# Tuning a minibinder against a TetR family regulator

The target is a TetR family transcriptional regulator from Actinomycetes, possibly just one domain of it.

Target sequence: MSAVGMAEIVEKAGCGKNAAYRLFPSKSSLVAAYLSEFGARREAQTASAIEGLRDDPAAALHAYVAEVVSQARQPRFVGCAIRNYLREARAKDDEPVRIARSWLTDSREALRALVAQLDVKDPDLLADQIWLVVEGVYAGGPADAALTLTHRLLDDAG

Starting binder sequence: MSSLDEELAEGLLLFLLREVAKKLEEARKKGGGKPSEEIKEVIAEFLAALYKVRGRDPRPEELEEKLEKFDIEQLAEILREVAE

The two are predicted to dock like this:
Amino acid sequence: MSAVGMAEIVEKAGCGKNAAYRLFPSKSSLVAAYLSEFGARREAQTASAIEGLRDDPAAALHAYVAEVVSQARQPRFVGCAIRNYLREARAKDDEPVRIARSWLTDSREALRALVAQLDVKDPDLLADQIWLVVEGVYAGGPADAALTLTHRLLDDAG
Amino acid sequence: MSSLDEELAEGLLLFLLREVAKKLEEARKKGGGKPSEEIKEVIAEFLAALYKVRGRDPRPEELEEKLEKFDIEQLAEILREVAE
């Protein structure tokens, strides 16, 4: 399996580097803007998926995972741009890396907050378990099993 | 370019077209009119690259000529449709 970093993809796309740089002063700023927009689109899709379920956190968690599974079912699914970027970027401390890490931290905290609304013995463990399910789907694991496992995790915790 | 590289490049190009569409919408709100030559050149280059990733190879000049007839509002709508 070949992995290609975002910086390399900008170069390989041959998309008219001059045109891209008329919009963005550097490759770093282009990547930062792309990851920010990707994150915002993901947040909107998550919010839409759980809309109307705020009074039923278990249903909201199911819907959250179901939305992730629906992405994985797309014919050309290649994972999450933010997760993929961090896998390739190494330990650089530049703006795109900071944006990607902050987005994942906020996303994990949002999941923890949703799980915390459940009256379960160990909400931190349950949140970590559901997060691992989501990570597995984005890494190319069997997406259909993710819904079944999430249902079981929620049942067992309750 | 591999199939994975093509899909990631397509995602980036669609993002770039959405960014141009946002700039066109801002220009429409400020009074609209005809798009600048610079913005038409940018649109043509991103579309040519997108089509190339999708298996076609139009020249940017050819696309720019086709864009000449559109005002700012029409271009913004075209880009929103293409980028969705």

All structures and binding outcomes here are computational predictions, and none comes from an experiment.

## Candidate 1: S3->A

S3->A, in the binder's first helix, brings essentially no predicted change from the starting design. The serine only grazes target R76 and the alanine makes no steady contact, so there seems little to lose. The starting design stays.

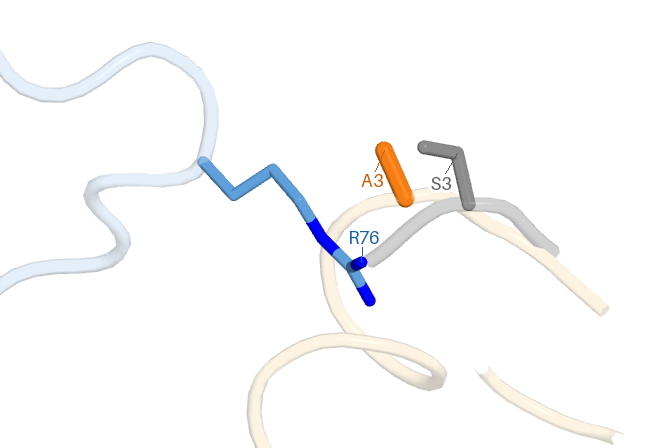
S3->A beside target R76, with the old side chain in gray, the new one in orange and target residues in blue. In every panel, a dashed line is a polar contact in that particular model; the description keeps to bonds found in a majority of the models.

## Candidate 2: G11->N

The predicted effect of G11->N, in helix 1, is positive. Glycine lightly touches target Y34, while asparagine also brushes target V78. Meanwhile, binder D5 loses its salt bridge to target K12, and binder L12 comes off target Y34. A side chain may fill some spare room here, but such light contacts don't fully explain the gain. N11 is carried forward.

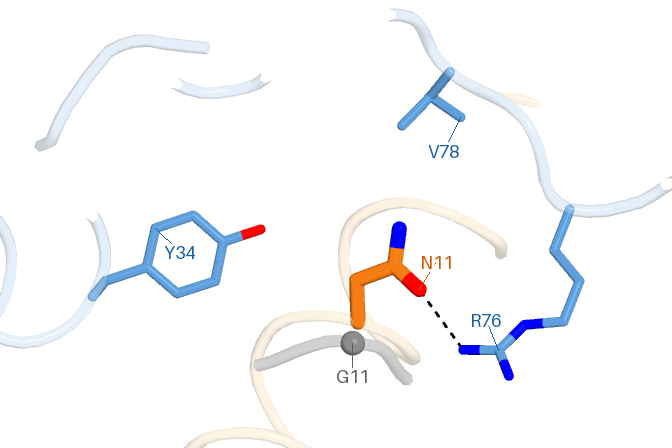
G11->N with target Y34, R76 and V78.

## Candidate 3: Q74->E

The Q74->E variant shows about the same predicted binding as the best design so far. This position is in helix 4, and neither the amide nor the acid makes steady contact with the target. Q74 stays.

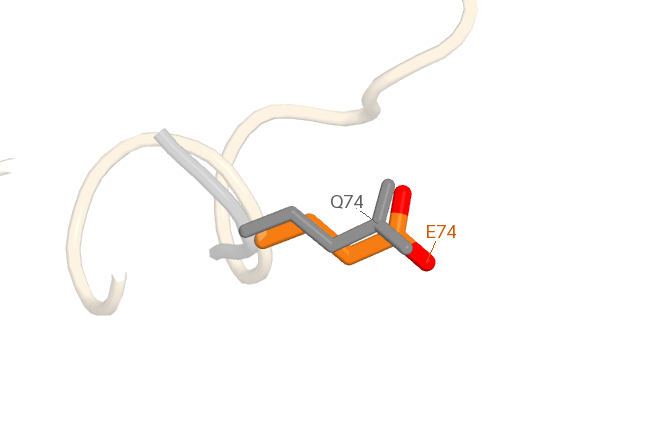
Q74->E, with no target residue near enough to draw.

## Candidate 4: L4->K, E7->Y, L12->I, E19->V

Together, these helix 1 substitutions are predicted to be beneficial. Binder I12 keeps leucine's contacts with target M6 and V10 and also reaches target Y34, a sensible hydrophobic match.

The others keep their partners: binder K4 lies against target V78, Y7 against target R76 and V78, and V19 against target F24. Tyrosine and valine may suit those surfaces better than glutamates, which are costly to shield from water. Binder L16 loses target F24, and binder V42 loses target A19. All four substitutions are kept, though none can be credited alone.

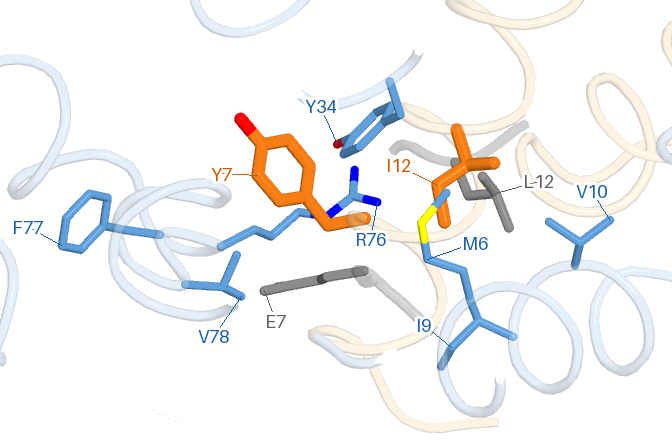
L12->I and E7->Y with target M6, V10, Y34, R76 and V78.

## Candidate 5: E6->D, R18->Q, E38->Q, E45->I

This variant's predicted affinity sinks far below that of the best design so far. No reliable bound arrangement emerges, so only the old contacts can be read. In helix 1, binder R18 forms a salt bridge with target E37, despite lying against the like-charged target R41. In helix 2, binder E45 rests on target A19. Binder E6 and E38 only skim target R76 and R22, respectively. Removing the charge at position 18 is a plausible cause, but it isn't tested alone. The set is dropped.

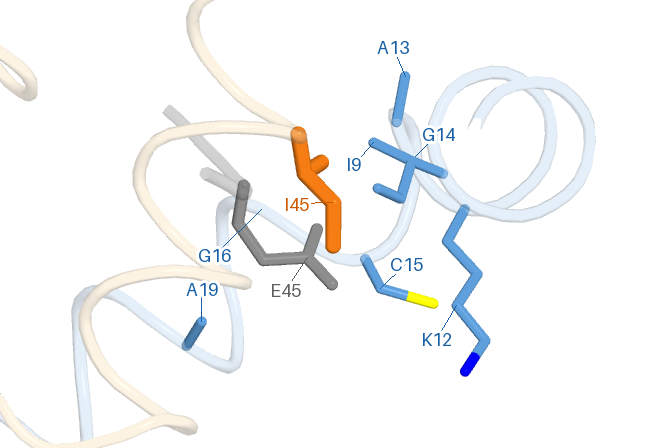
E45->I with target G14, C15, G16 and A19.

## Candidate 6: S3->N, D5->Q, I12->W, L16->V

With these helix 1 substitutions, the complex is predicted to hold far less tightly. The binder cannot be placed with confidence. Beforehand, binder I12 sits among target M6, V10 and Y34, binder L16 meets target A20, and binder S3 and D5 make only glancing contact. Tryptophan may be too bulky for its site, while valine shortens the reach at 16 and is less comfortable in a helix. Nothing is carried forward.

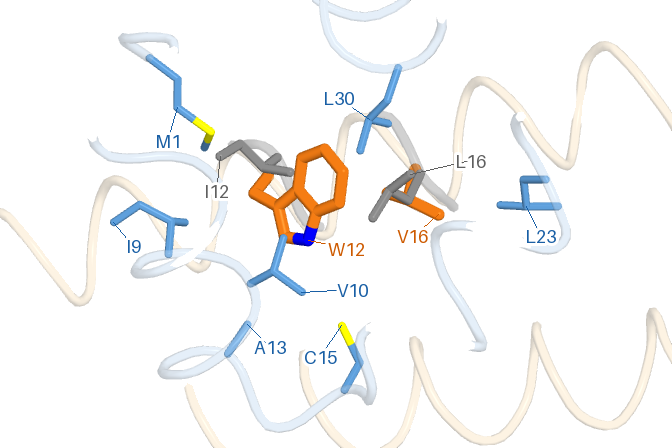
I12->W and L16->V with target I9, V10, A13, C15, L23 and L30.

## Candidate 7: G33->K, V42->I, P58->V, R59->T

This set is a predicted improvement on the best design so far. Only position 42, in helix 2, contacts the target, and isoleucine meets target R22 and L23 just as valine does. Its extra carbon may fit more snugly, or the three loop substitutions may act through the binder's fold. Binder E45 also comes off target A19, so the contacts offer no clear explanation. All four are kept.

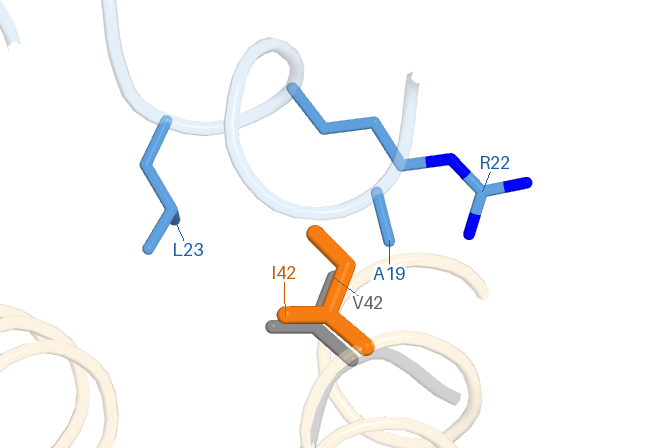
V42->I with target A19, R22 and L23.

## Candidate 8: E38->L

The effect of E38->L, in helix 2, on modelled binding is neutral. Leucine settles against target R22, which the glutamate only brushes, while binder I12 loses contact with target M1. More packing at this spot brings no net benefit, and E38 stays.

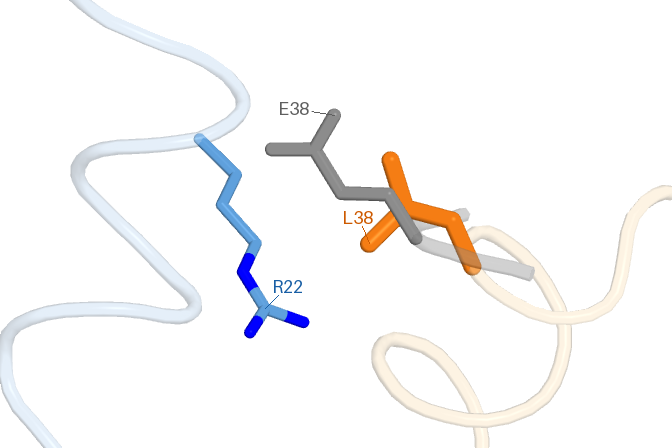
E38->L beside target R22.

## Candidate 9: A9->I, F15->L, E38->P, E45->M

This variant shows greatly reduced binding in the prediction. There is no trustworthy complex to inspect, but there are several suspects. Binder F15, in helix 1, normally spans target F24, A33, Y34 and E37, and leucine offers less surface. Proline at 38 could disturb helix 2. Binder A9 lies lightly against target I9 and A13, and binder E45 against target G14 to G16, where the replacements might fit poorly. None is kept.

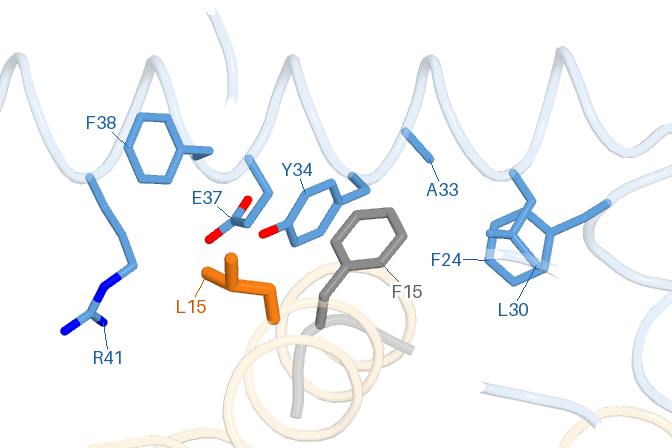
F15->L with target F24, A33, Y34, E37 and F38.

## Candidate 10: F15->L, E38->K

The computed verdict on this pair is strongly detrimental. Binder L15 still reaches target A33, Y34 and E37, but loses target F24. The new contacts don't compensate: binder K38 leans on target R22, binder L16 picks up target F24, and binder K22 forms a salt bridge with target E37.

Both candidates containing F15->L fall sharply, which suggests that the aromatic ring matters. However, both also change position 38, and here a lysine beside an arginine could add repulsion. The pair is dropped.

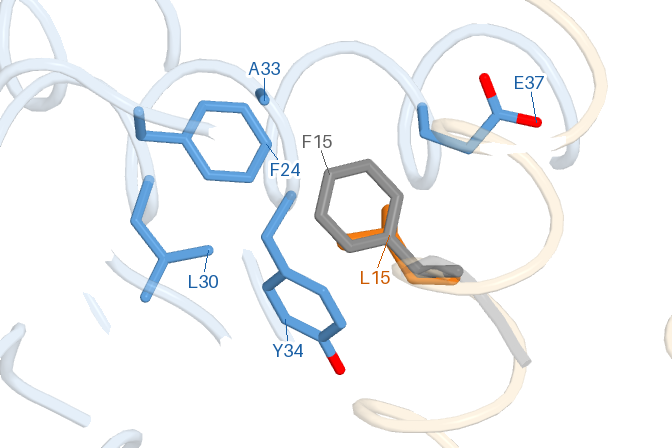
F15->L with target F24, L30, A33, Y34 and E37.

## Candidate 11: D5->E, Y7->E, L13->Q, V53->L

This variant's predicted affinity probably stays level with the best design so far. In helix 1, E5 reaches target V4 and I9, E7 keeps tyrosine's contacts with target R76 and V78, and Q13 turns a light touch into a hydrogen bond to the backbone of target C15. In helix 2, L53 sits more loosely on target A13 than valine does.

Other contacts shuffle too: binder I42 and E45 gain target A19, while binder V20 loses target L23 and binder F46 loses target C15. Gains and losses may cancel, and the set is not adopted.

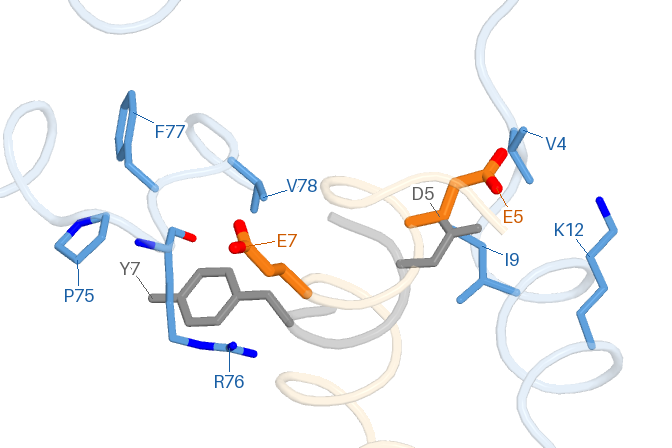
Y7->E and D5->E with target V4, I9, K12, R76 and V78.

## Candidate 12: M1->E, D5->W, L13->V, I42->W

This variant is expected to bind less tightly than the best design so far. At the binder's N terminus, glutamate gives up methionine's packing against target K12 and A13. In helix 1, W5 meets target I9, while V13 only grazes target A13. In helix 2, W42 keeps target R22 and L23 and adds both packing and a backbone hydrogen bond at target A19.

However, binder I12, L16 and V20 lose target M1, A20 and L23, respectively. The large rings may gain contacts at their neighbors' expense. The set is dropped.

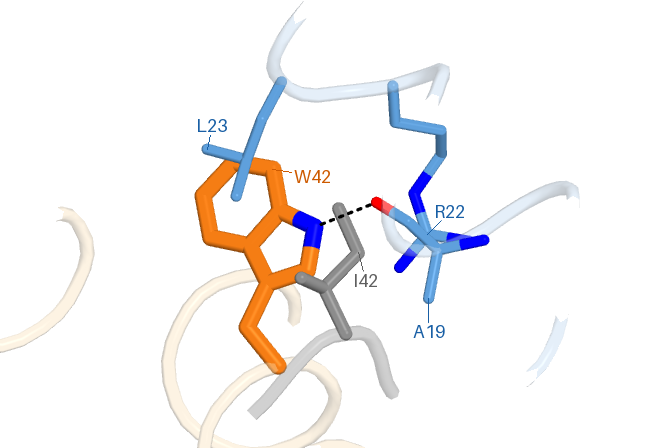
I42->W with target A19, R22 and L23.

## Candidate 13: I43->A, A49->S, R56->Y, D71->T

These substitutions bring no real change in predicted binding. Only position 49, in helix 2, contacts the target. Alanine rests on target A13, whereas serine meets target C15 and hydrogen bonds to the backbone of target G14 and G16. Among other shifts, binder L16 gains target F24 and binder V20 loses target L23. The new hydrogen bonds may merely replace bonds to water. None of the four is retained.

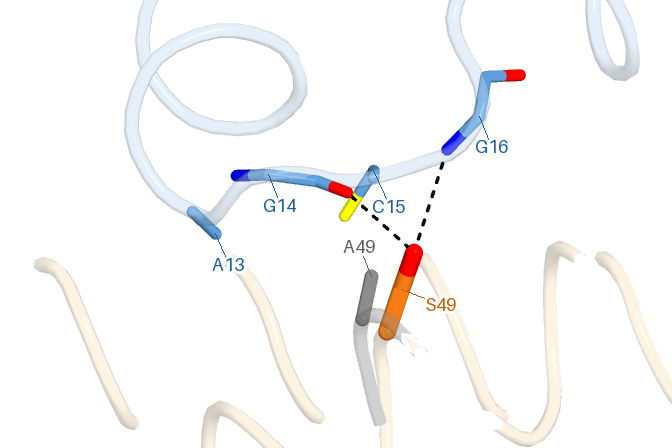
A49->S with target A13, G14, C15 and G16.

## Candidate 14: D5->E, E84->Q

The effect of this pair on predicted binding is positive. In helix 1, binder D5 only skims target I9 and K12. Glutamate, one carbon longer, lies against that isoleucine and forms a salt bridge with the lysine. At the binder's C terminus, Q84 brushes target R41, where E84 has no steady contact. Binder E45 also gains a hydrogen bond to the backbone of target G16.

The longer reach is an appealing explanation, but D5->E is not isolated, and in candidate 11 it comes with neither this salt bridge nor a gain. Both substitutions are carried forward.

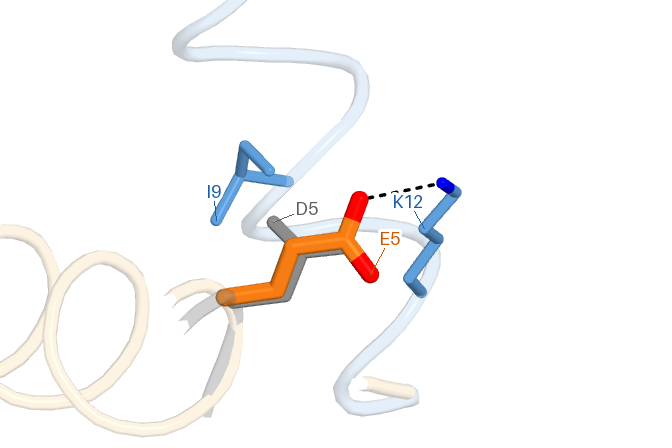
D5->E with target I9 and K12.

## Candidate 15: E10->Y, F46->L

This variant shows reduced binding in the model. Binder E10, in helix 1, forms a salt bridge with target R76, while tyrosine finds no steady partner. Binder F46, in helix 2, covers target C15, A19, A20 and L23, of which leucine keeps only A19. Binder L16 and I42 pick up target L23, but binder E5 loses its salt bridge and binder Y7 leaves target V78. Either substitution could explain the decline, and neither is kept.

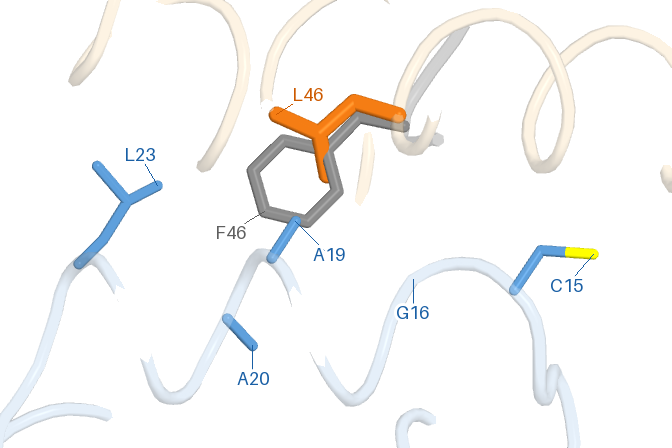
F46->L with target C15, G16, A19, A20 and L23.

## Candidate 16: V20->T, A49->S

The prediction for this pair is unfavorable. In helix 1, threonine swaps one of valine's methyl groups for a hydroxyl and loosens the contact with target L23. In helix 2, serine again leaves target A13, this time hydrogen bonding to the backbone of target G14 and C15. Binder M1 and I12 also lose target I9.

Since A49->S is tolerated in candidate 13, a polar group beside the target's leucine is the likelier problem, though the backgrounds differ. The pair is dropped.

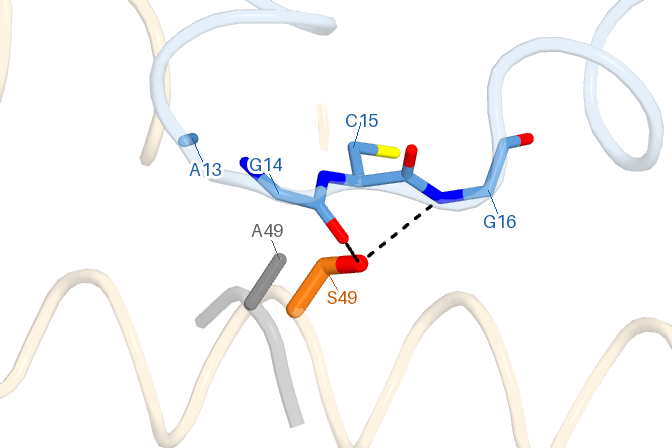
A49->S beside target A13 through G16.

## Candidate 17: K4->D, Y7->W

With these helix 1 substitutions, predicted affinity probably falls below that of the best design so far. Binder K4 lies against target V78, which the short aspartate hardly reaches. Binder W7 keeps tyrosine's contacts with target R76 and V78. Farther away, binder M1 and R18 lose packing against target I9 and E37, respectively. Losing lysine's long carbon chain may matter, but the larger ring could contribute too. Neither is kept.

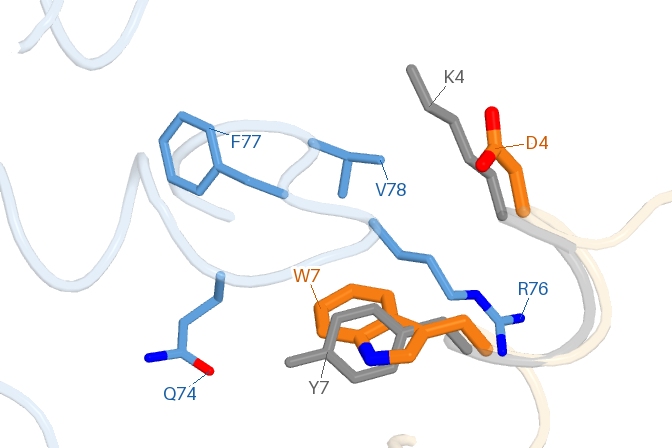
Y7->W and K4->D with target Q74, R76, F77 and V78.

## The final design and what this target wants

The overall best is candidate 14, which is predicted to bind far better than the start and has a confidently modelled interface. It carries L4->K, D5->E, E7->Y, G11->N, L12->I, E19->V, G33->K, V42->I, P58->V, R59->T and E84->Q.

Final sequence: MSSKEEYLAENILLFLLRVVAKKLEEARKKGGKKPSEEIKEIIAEFLAALYKVRGRDVTPEELEEKLEKFDIEQLAEILREVAQ

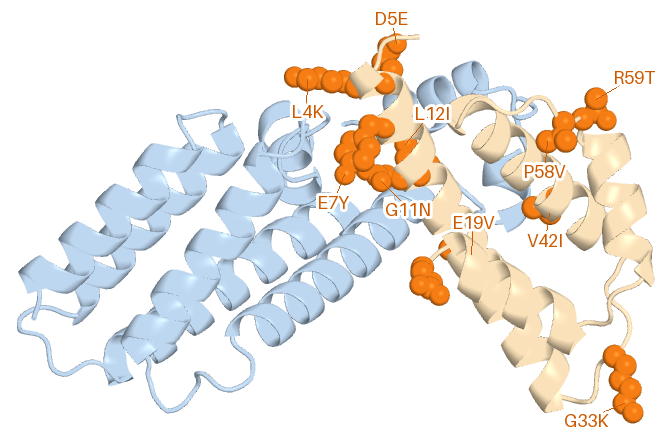
The final complex, with the target in pale blue, the binder in pale orange and side chains that differ from the start as orange spheres.

The predictions favor a hydrophobic face built from binder helices 1 and 2. Its apparent anchors are binder F15, against target F24, A33, Y34 and E37, and binder F46, across target C15, A19, A20 and L23. Medium-sized aliphatic side chains fill in around them: I12 by target M6, V10 and Y34, L16 by target A20, V19 by target F24, V20 by target L23, and I42 by target R22. Binder K4 and Y7 cover target V78, although a set with glutamate at 7 is tolerated.

Around that face, the favored design supplies complementary charges: binder E5 for target K12, E10 for target R76, R18 for target E37, and E38 and E41 for target R22.

The predictions argue against shrinking either phenylalanine, putting tryptophan at binder position 12 or 42, using small polar or charged residues at 4 or 20, and removing the charges at 10 or 18. Each warning comes from combined substitutions, so treat it as an inference. An extra contact or backbone hydrogen bond is no guarantee of better predicted binding, especially when packing is lost elsewhere.